# Mutational analysis of a nanobody designed against a DUF2753 family protein

The target was a DUF2753 family protein from *Bowmanella denitrificans*.

Target sequence: MERWQSHIMAGNDCLADRQLWAAIAHYQRAIAEAEQLLDEECDAKAAVTALVVSYHNLADLYSREAEPKLAEGQLRKVHEFVLSAMRHNGNNQAMAQALNWAFTKTYQALVEHYRQYGDGQDCLVPFPTSSQSLH

Starting nanobody, numbered sequentially: QVQLVESGGGLVQPGGSLRLSCVDSRSIYIDYLQNWYRQAPGKERELVAALLASGRALYADSVKGRFTISRDNAKNTVYLQMRDLKPEDTAVYYCNLDGMGAGLFGPWGQGTQVTVSS

Predicted starting complex, target first:
Amino acid sequence: MERWQSHIMAGNDCLADRQLWAAIAHYQRAIAEAEQLLDEECDAKAAVTALVVSYHNLADLYSREAEPKLAEGQLRKVHEFVLSAMRHNGNNQAMAQALNWAFTKTYQALVEHYRQYGDGQDCLVPFPTSSQSLH
Amino acid sequence: QVQLVESGGGLVQPGGSLRLSCVDSRSIYIDYLQNWYRQAPGKERELVAALLASGRALYADSVKGRFTISRDNAKNTVYLQMRDLKPEDTAVYYCNLDGMGAGLFGPWGQGTQVTVSS
Repeated sequence: MERWQSHIMAGNDCLADRQLWAAIAHYQRAIAEAEQLLDEECDAKAAVTALVVSYHNLADLYSREAEPKLAEGQLRKVHEFVLSAMRHNGNNQAMAQALNWAFTKTYQALVEHYRQYGDGQDCLVPFPTSSQSLH
Repeated sequence: QVQLVESGGGLVQPGGSLRLSCVDSRSIYIDYLQNWYRQAPGKERELVAALLASGRALYADSVKGRFTISRDNAKNTVYLQMRDLKPEDTAVYYCNLDGMGAGLFGPWGQGTQVTVSS
């Protein structure tokens, strides 16, 4: 957890200082640390949250830099990972709860991305949620 | 499936030059972040250069001004031109596509060894 927090914070600081290279490198490392946390299975909510935040921060970086295709790539990767993980973790209630939260977050992020950048939004219109206008 | 093949490594003296190539046999690379990573013995793999989908290039401070990343759309190839090579540049170099359809870091090739020594 501390290694992940260090990289996510350093990535955020680098992005705020407009150090684009360093921010990308830190967010990529944060993704790798989050994957290791998932493999360790110590805290399902913390590990799943770390993964989603890492991908979404990298996607936000790409959106800020006028790279919407790269942003879409990160948003789809983490959403597809969450969907796959939900199919394989039905017997672990803590993990299933974390993944349900992550599904909502990753799905909402994709819908918002396509609403802002894409014509393919109609093919990916989400199931109704409690609020589709929250972003 | 994406297959990445790195080539162009070798043994060079300090101050020398090499051009690394990364060929993707099946992908349109313009929509992906093209990365070069390197891994020295006993160290973690580190990002060295990145080419954004827009064509903007980014570099680690340790190689800025010495390395140039570029692409040739007709050959489906990404290059890393390395000049003024130093012993600390000794590593296995990997290319990677960080974008759609790949795993979390995308597919990895076998890499190409660069050795800088007198």

All structures and changes in binding were computed, and none was measured.

## Step 1: N35L and L58F

N35L with L58F ranked far lower than the starting design. Binder Asn35 (CDR1) had grazed target Gln28, and binder Leu58 (CDR2) had packed against target Leu20 and Trp21. No reliable pose emerged, so crowding by the larger phenylalanine was only a possibility.

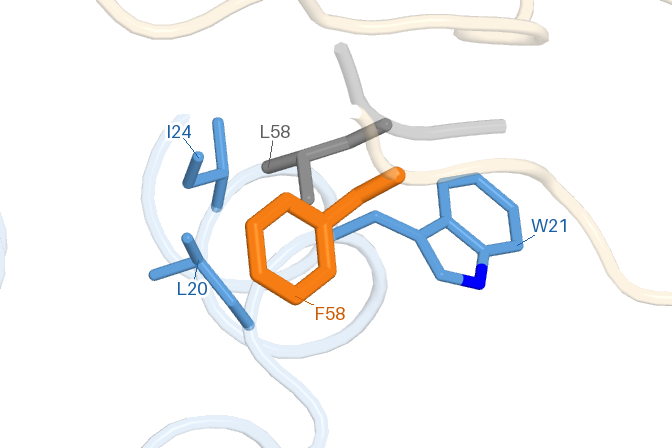
L58F beside target Leu20, Trp21 and Ile24, with the old side chain gray, the new one orange and target residues blue. In every panel, a dashed line is a polar contact in that particular model; the discussion ignores those that don't recur across predictions.

## Step 2: G99M and F105S

The predicted effect of G99M and F105S, both in CDR3, was strongly negative. Binder Gly99 had only brushed target Lys77, while Phe105 had rested on target Gln28 and Ala32. The variant could not be placed confidently, leaving the cause unresolved.

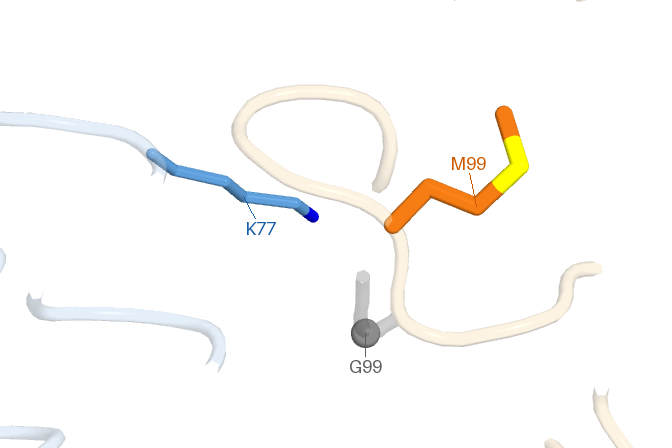
G99M near target Lys77, overlaid on the earlier pose.

## Step 3: L33F, L52Q and D98L

L33F, L52Q and D98L together were far inferior by the score. Binder Leu33 had lightly touched target Gln28, Tyr62 and Leu70, and Leu52 had packed against target Glu67 and Leu70. Binder Asp98 had hydrogen-bonded to target Gln28 and Gln74 and formed a salt bridge with Lys77, interactions a leucine side chain cannot make. The new pose was uncertain.

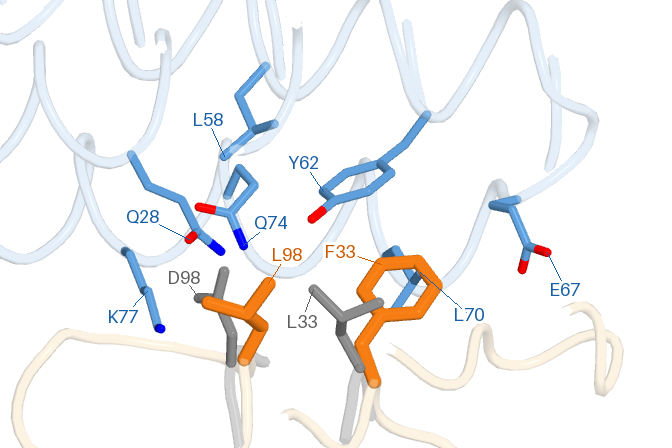
D98L and L33F overlaid on the earlier pose, near target Gln28, Tyr62, Leu70, Gln74 and Lys77.

## Step 4: A50V and L52S

In CDR2, A50V and L52S were predicted to weaken binding sharply. Binder Ala50 had made marginal contact with target Trp21. No dependable pose was found, but a small, polar serine would plausibly cover target Leu70 less well than Leu52 had.

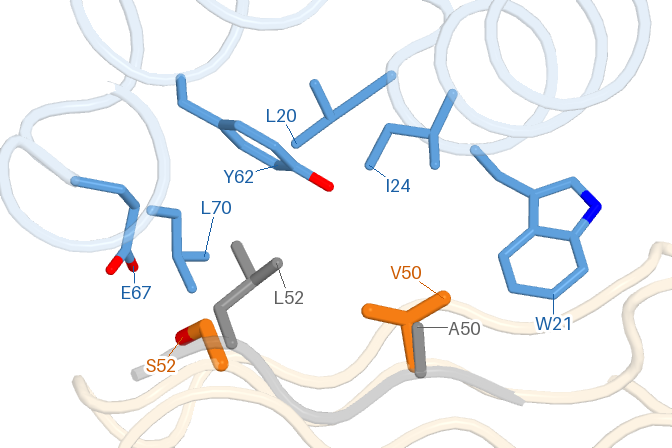
L52S and A50V overlaid on the earlier pose, near target Trp21, Glu67 and Leu70.

## Step 5: M100Y and L104F

M100Y with L104F ranked higher and became the incumbent. Binder Met100 had lacked a stable contact, and Tyr100 just reached target Lys77. Binder Leu104 had packed against target Glu35 and Tyr55, whereas Phe104 lay against target Gln28, Ile31, Tyr55 and Leu58 and formed a backbone hydrogen bond with Glu35. The ring probably filled this largely hydrophobic patch better, although neither mutation was tested alone.

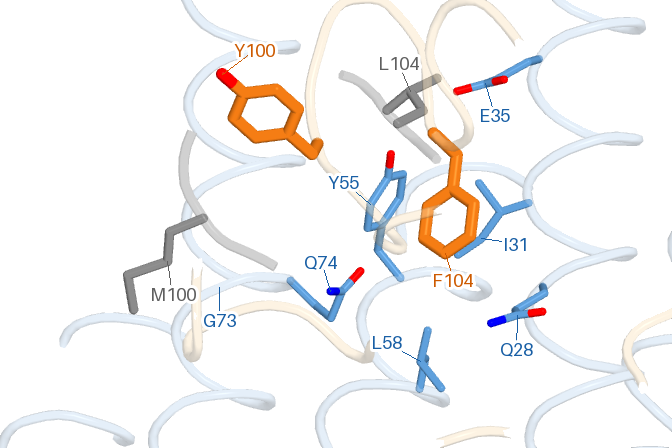
L104F and M100Y with target residues including Gln28, Ile31, Glu35, Tyr55 and Leu58.

## Step 6: D31Y, S54G and F105W

D31Y, S54G and F105W fell far below the incumbent in rank. Binder Asp31 had skirted target Lys69 and Leu70, and Ser54 had hydrogen-bonded to target Glu67 through both backbone and side chain. Glycine removed that hydroxyl, while tryptophan added bulk where Phe105 had met target Gln28 and Ala32. Without a credible pose, these effects remained conjectural.

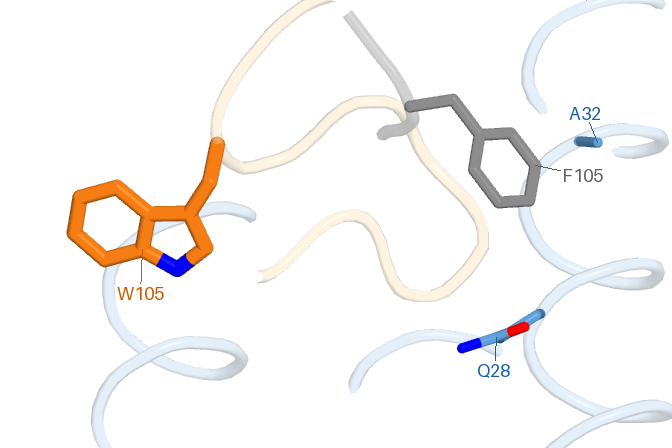
F105W overlaid on the earlier pose, beside target Gln28 and Ala32.

## Step 7: D98G and F104I

D98G with F104I had a large negative predicted effect. In the incumbent, binder Asp98 had hydrogen-bonded to target Tyr62, whereas Gly98 merely grazed target Gln74. Binder Ile104 retained none of the ring's steady contacts, and Gly101 lost its backbone hydrogen bond to target Lys77. CDR3 thus appeared to lose both polar and hydrophobic anchoring.

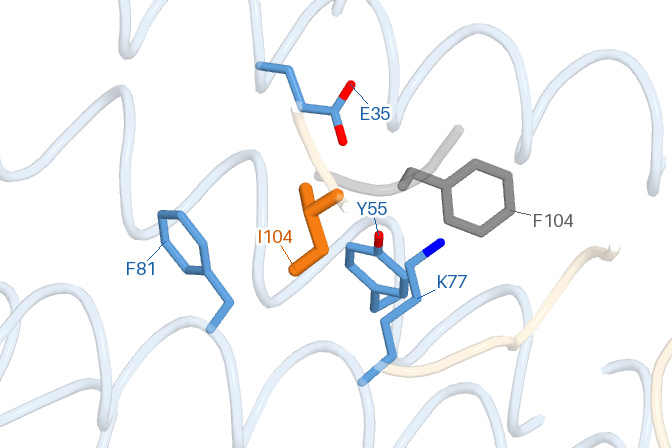
F104I near target Glu35, Tyr55, Lys77 and Phe81, with the old binder overlaid on the new pose.

## Step 8: L33V and L52D

By the score, L33V with L52D was greatly inferior. Valine shortened binder Leu33, which had lightly touched target Ile24, Gln28, Tyr62 and Leu70. Aspartate put a negative charge where binder Leu52 had packed against target Glu67 and Leu70. Repulsion from Glu67 was plausible, though the pose was unresolved.

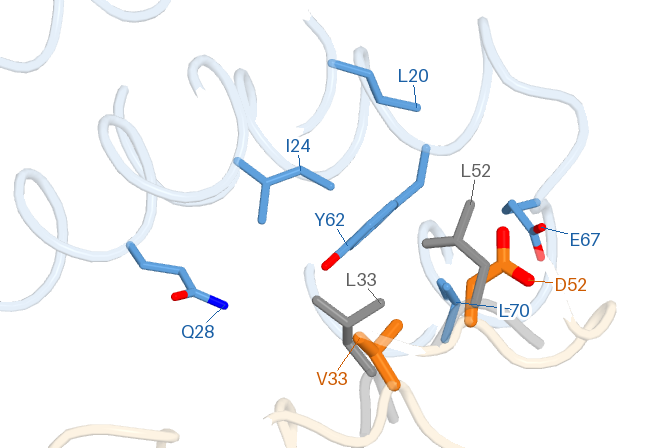
L52D and L33V overlaid on the earlier pose, near target Ile24, Tyr62, Glu67 and Leu70.

## Step 9: R56S, D98T and F104M

Binding was predicted to weaken greatly with R56S, D98T and F104M. The mutations removed the charge that binder Arg56 had paired with target Glu65, the carboxylate bonded to target Tyr62 and the ring beside target Tyr55. Any of these could have mattered, and no trustworthy pose was obtained.

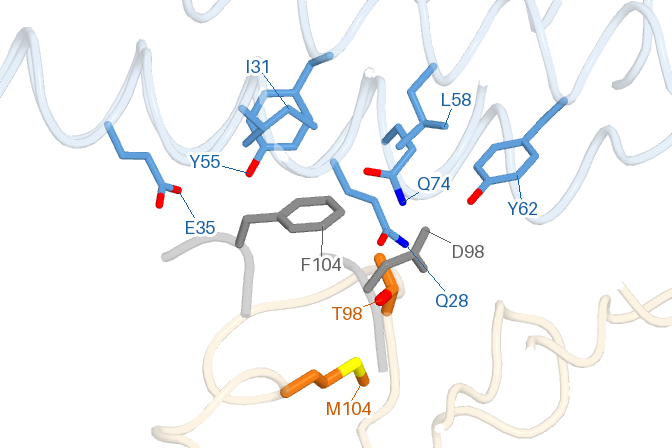
F104M and D98T overlaid on the earlier pose, near target Ile31, Tyr55, Tyr62 and Gln74.

## Step 10: A53K and S54Y

A53K and S54Y ranked much lower. Binder Ala53 had packed on target Leu70 and, like Ser54, formed a backbone hydrogen bond with target Glu67. Larger side chains may have disturbed this close approach, but the variant had no reliable placement.

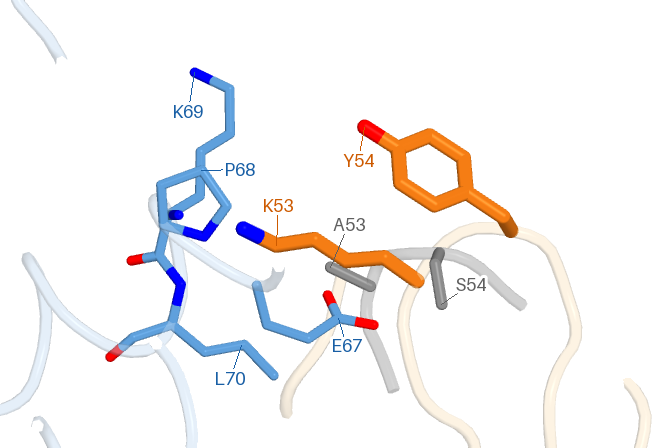
S54Y and A53K overlaid on the earlier pose, beside target Glu67, Pro68, Lys69 and Leu70.

## Step 11: Y29S and L58V

Y29S with L58V was superior by the score and was carried forward. Binder position 29 (CDR1) made no lasting contact with either side chain. Binder Val58 preserved the packing on target Leu20 and Trp21, and framework Leu47 gained a backbone hydrogen bond to that tryptophan. The smaller valine may have allowed closer seating, consistent with step 1, although its contribution was not isolated.

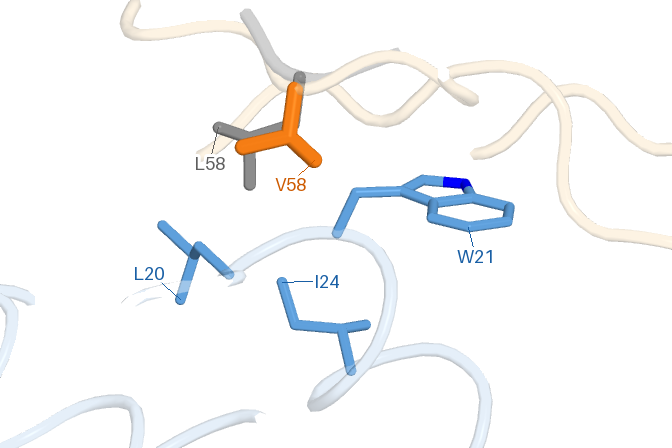
L58V beside target Leu20, Trp21 and Ile24.

## Step 12: S54Y and F104H

The predicted effect of S54Y with F104H was heavily negative. Tyrosine again displaced the compact binder serine bonded to target Glu67. Histidine kept a ring at binder position 104, but its polarity probably suited target Ile31 and Leu58 less well. The binding geometry remained undetermined.

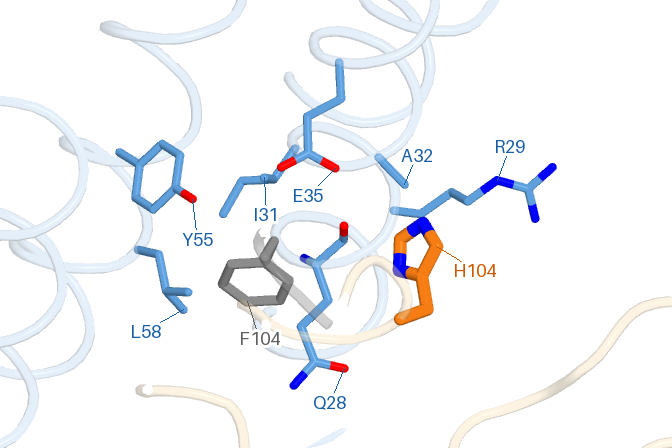
F104H overlaid on the earlier pose, near target Gln28, Ile31, Glu35, Tyr55 and Leu58.

## Step 13: Q34K, F105H and G106D

Q34K, F105H and G106D were predicted to strengthen binding and entered the incumbent. None of the new residues contacted the target steadily, so the packing of binder Phe105 on target Gln28 and Ala32 was lost. Elsewhere, binder Leu33 settled against target Leu70, and Asp98 regained its hydrogen bond to target Gln74 and salt bridge with Lys77. Binder Gly101 and Ala102 lost backbone hydrogen bonds to that lysine, and Phe104 left target Gln28. The benefit therefore seemed indirect, perhaps from a repositioned CDR3.

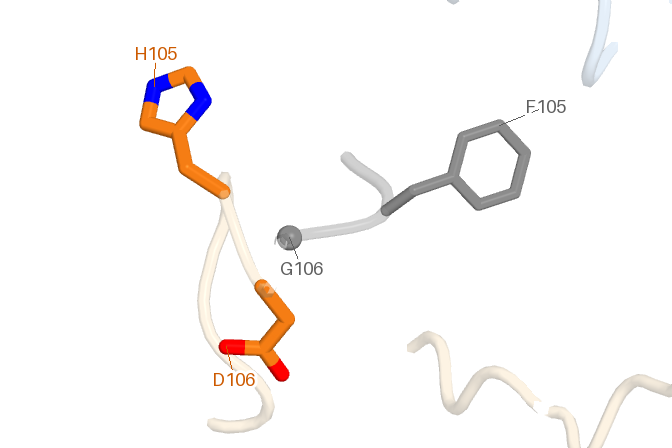
F105H and G106D, with the old binder overlaid on the new pose and no target residue close enough to be drawn.

## Step 14: S54N and D98M

S54N with D98M ranked well below the incumbent, a large drop. Binder Asn54 maintained the hydrogen bonds to target Glu67 and added packing there. Binder Met98 packed on target Gln28 in place of the polar interactions with Gln74 and Lys77. Binder Arg56 gained contact with target Leu20, while Phe104 lost target Tyr55. These changes implicated the missing carboxylate more than the asparagine, without proving it.

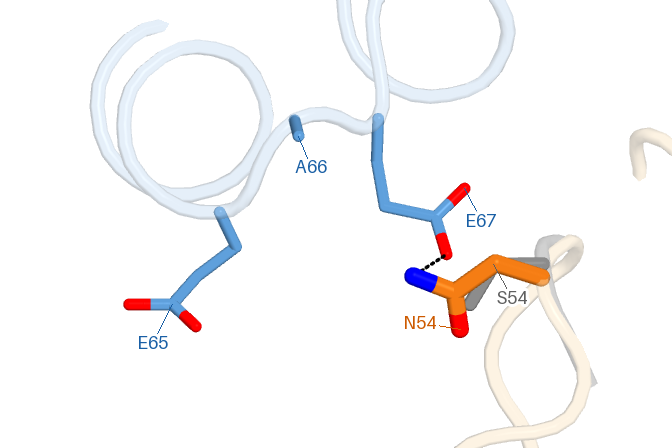
S54N beside target Glu65, Ala66 and Glu67.

## Step 15: L33S, L52V and Y100L

The combination of L33S, L52V and Y100L was far inferior by the score. Binder Leu33 and Leu52 had both covered target Leu70, and Tyr100 had come to rest against target Arg76 and Glu80. Each replacement was smaller, suggesting lost packing, but no convincing pose was available to confirm this.

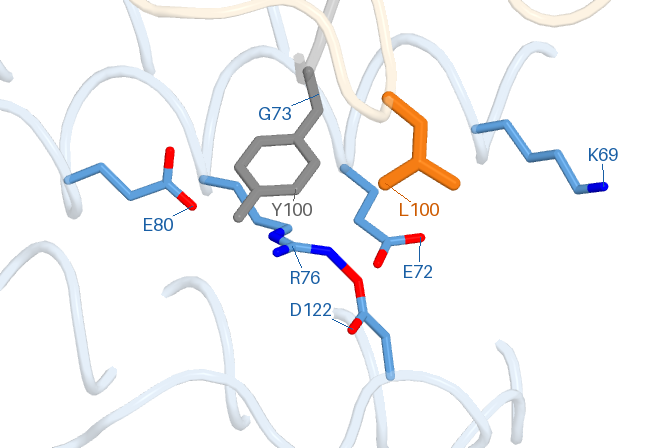
Y100L near target Gly73, Arg76 and Glu80.

## Final design and target preferences

The best design, from step 13, ranked far higher than the start and had a confidently predicted interface. It carried Y29S, Q34K, L58V, M100Y, L104F, F105H and G106D.

Final sequence: QVQLVESGGGLVQPGGSLRLSCVDSRSISIDYLKNWYRQAPGKERELVAALLASGRAVYADSVKGRFTISRDNAKNTVYLQMRDLKPEDTAVYYCNLDGYGAGFHDPWGQGTQVTVSS

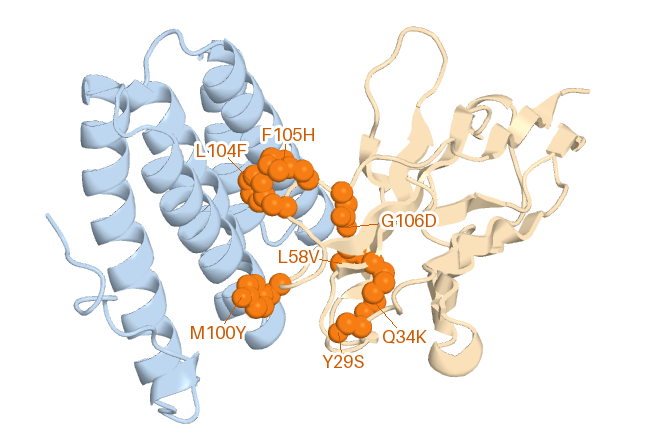
The final complex, with the target pale blue, the binder pale orange and side chains that differ from the start as orange spheres.

The predictions favored hydrophobic cover on the target's helices. Binder Leu47, Val58 and Ala60 surrounded target Trp21, while Leu33, Leu52 and Ala53 covered target Leu70. Aromatic rings suited CDR3, with binder Tyr100 against target Arg76 and Glu80, and Phe104 finally against target Glu35, Tyr55, Lys77 and Phe81.

Complementary polar groups completed the modelled interface. Binder Asp98 paired with target Lys77 and Gln74, Arg56 with target Glu65, and Glu44 with target Arg3 and Arg29. Binder Ser54 hydrogen-bonded to target Glu67, and Asn35 and Tyr37 to target Gln28.

Because mutations always came in groups, advice on individual positions remained inferential. The predictions favored keeping leucines at binder positions 33 and 52, an acid at 98 and phenylalanine at 104. They argued against bulky side chains at 53, 54 and 58, and against shortening residue 52 or making it polar.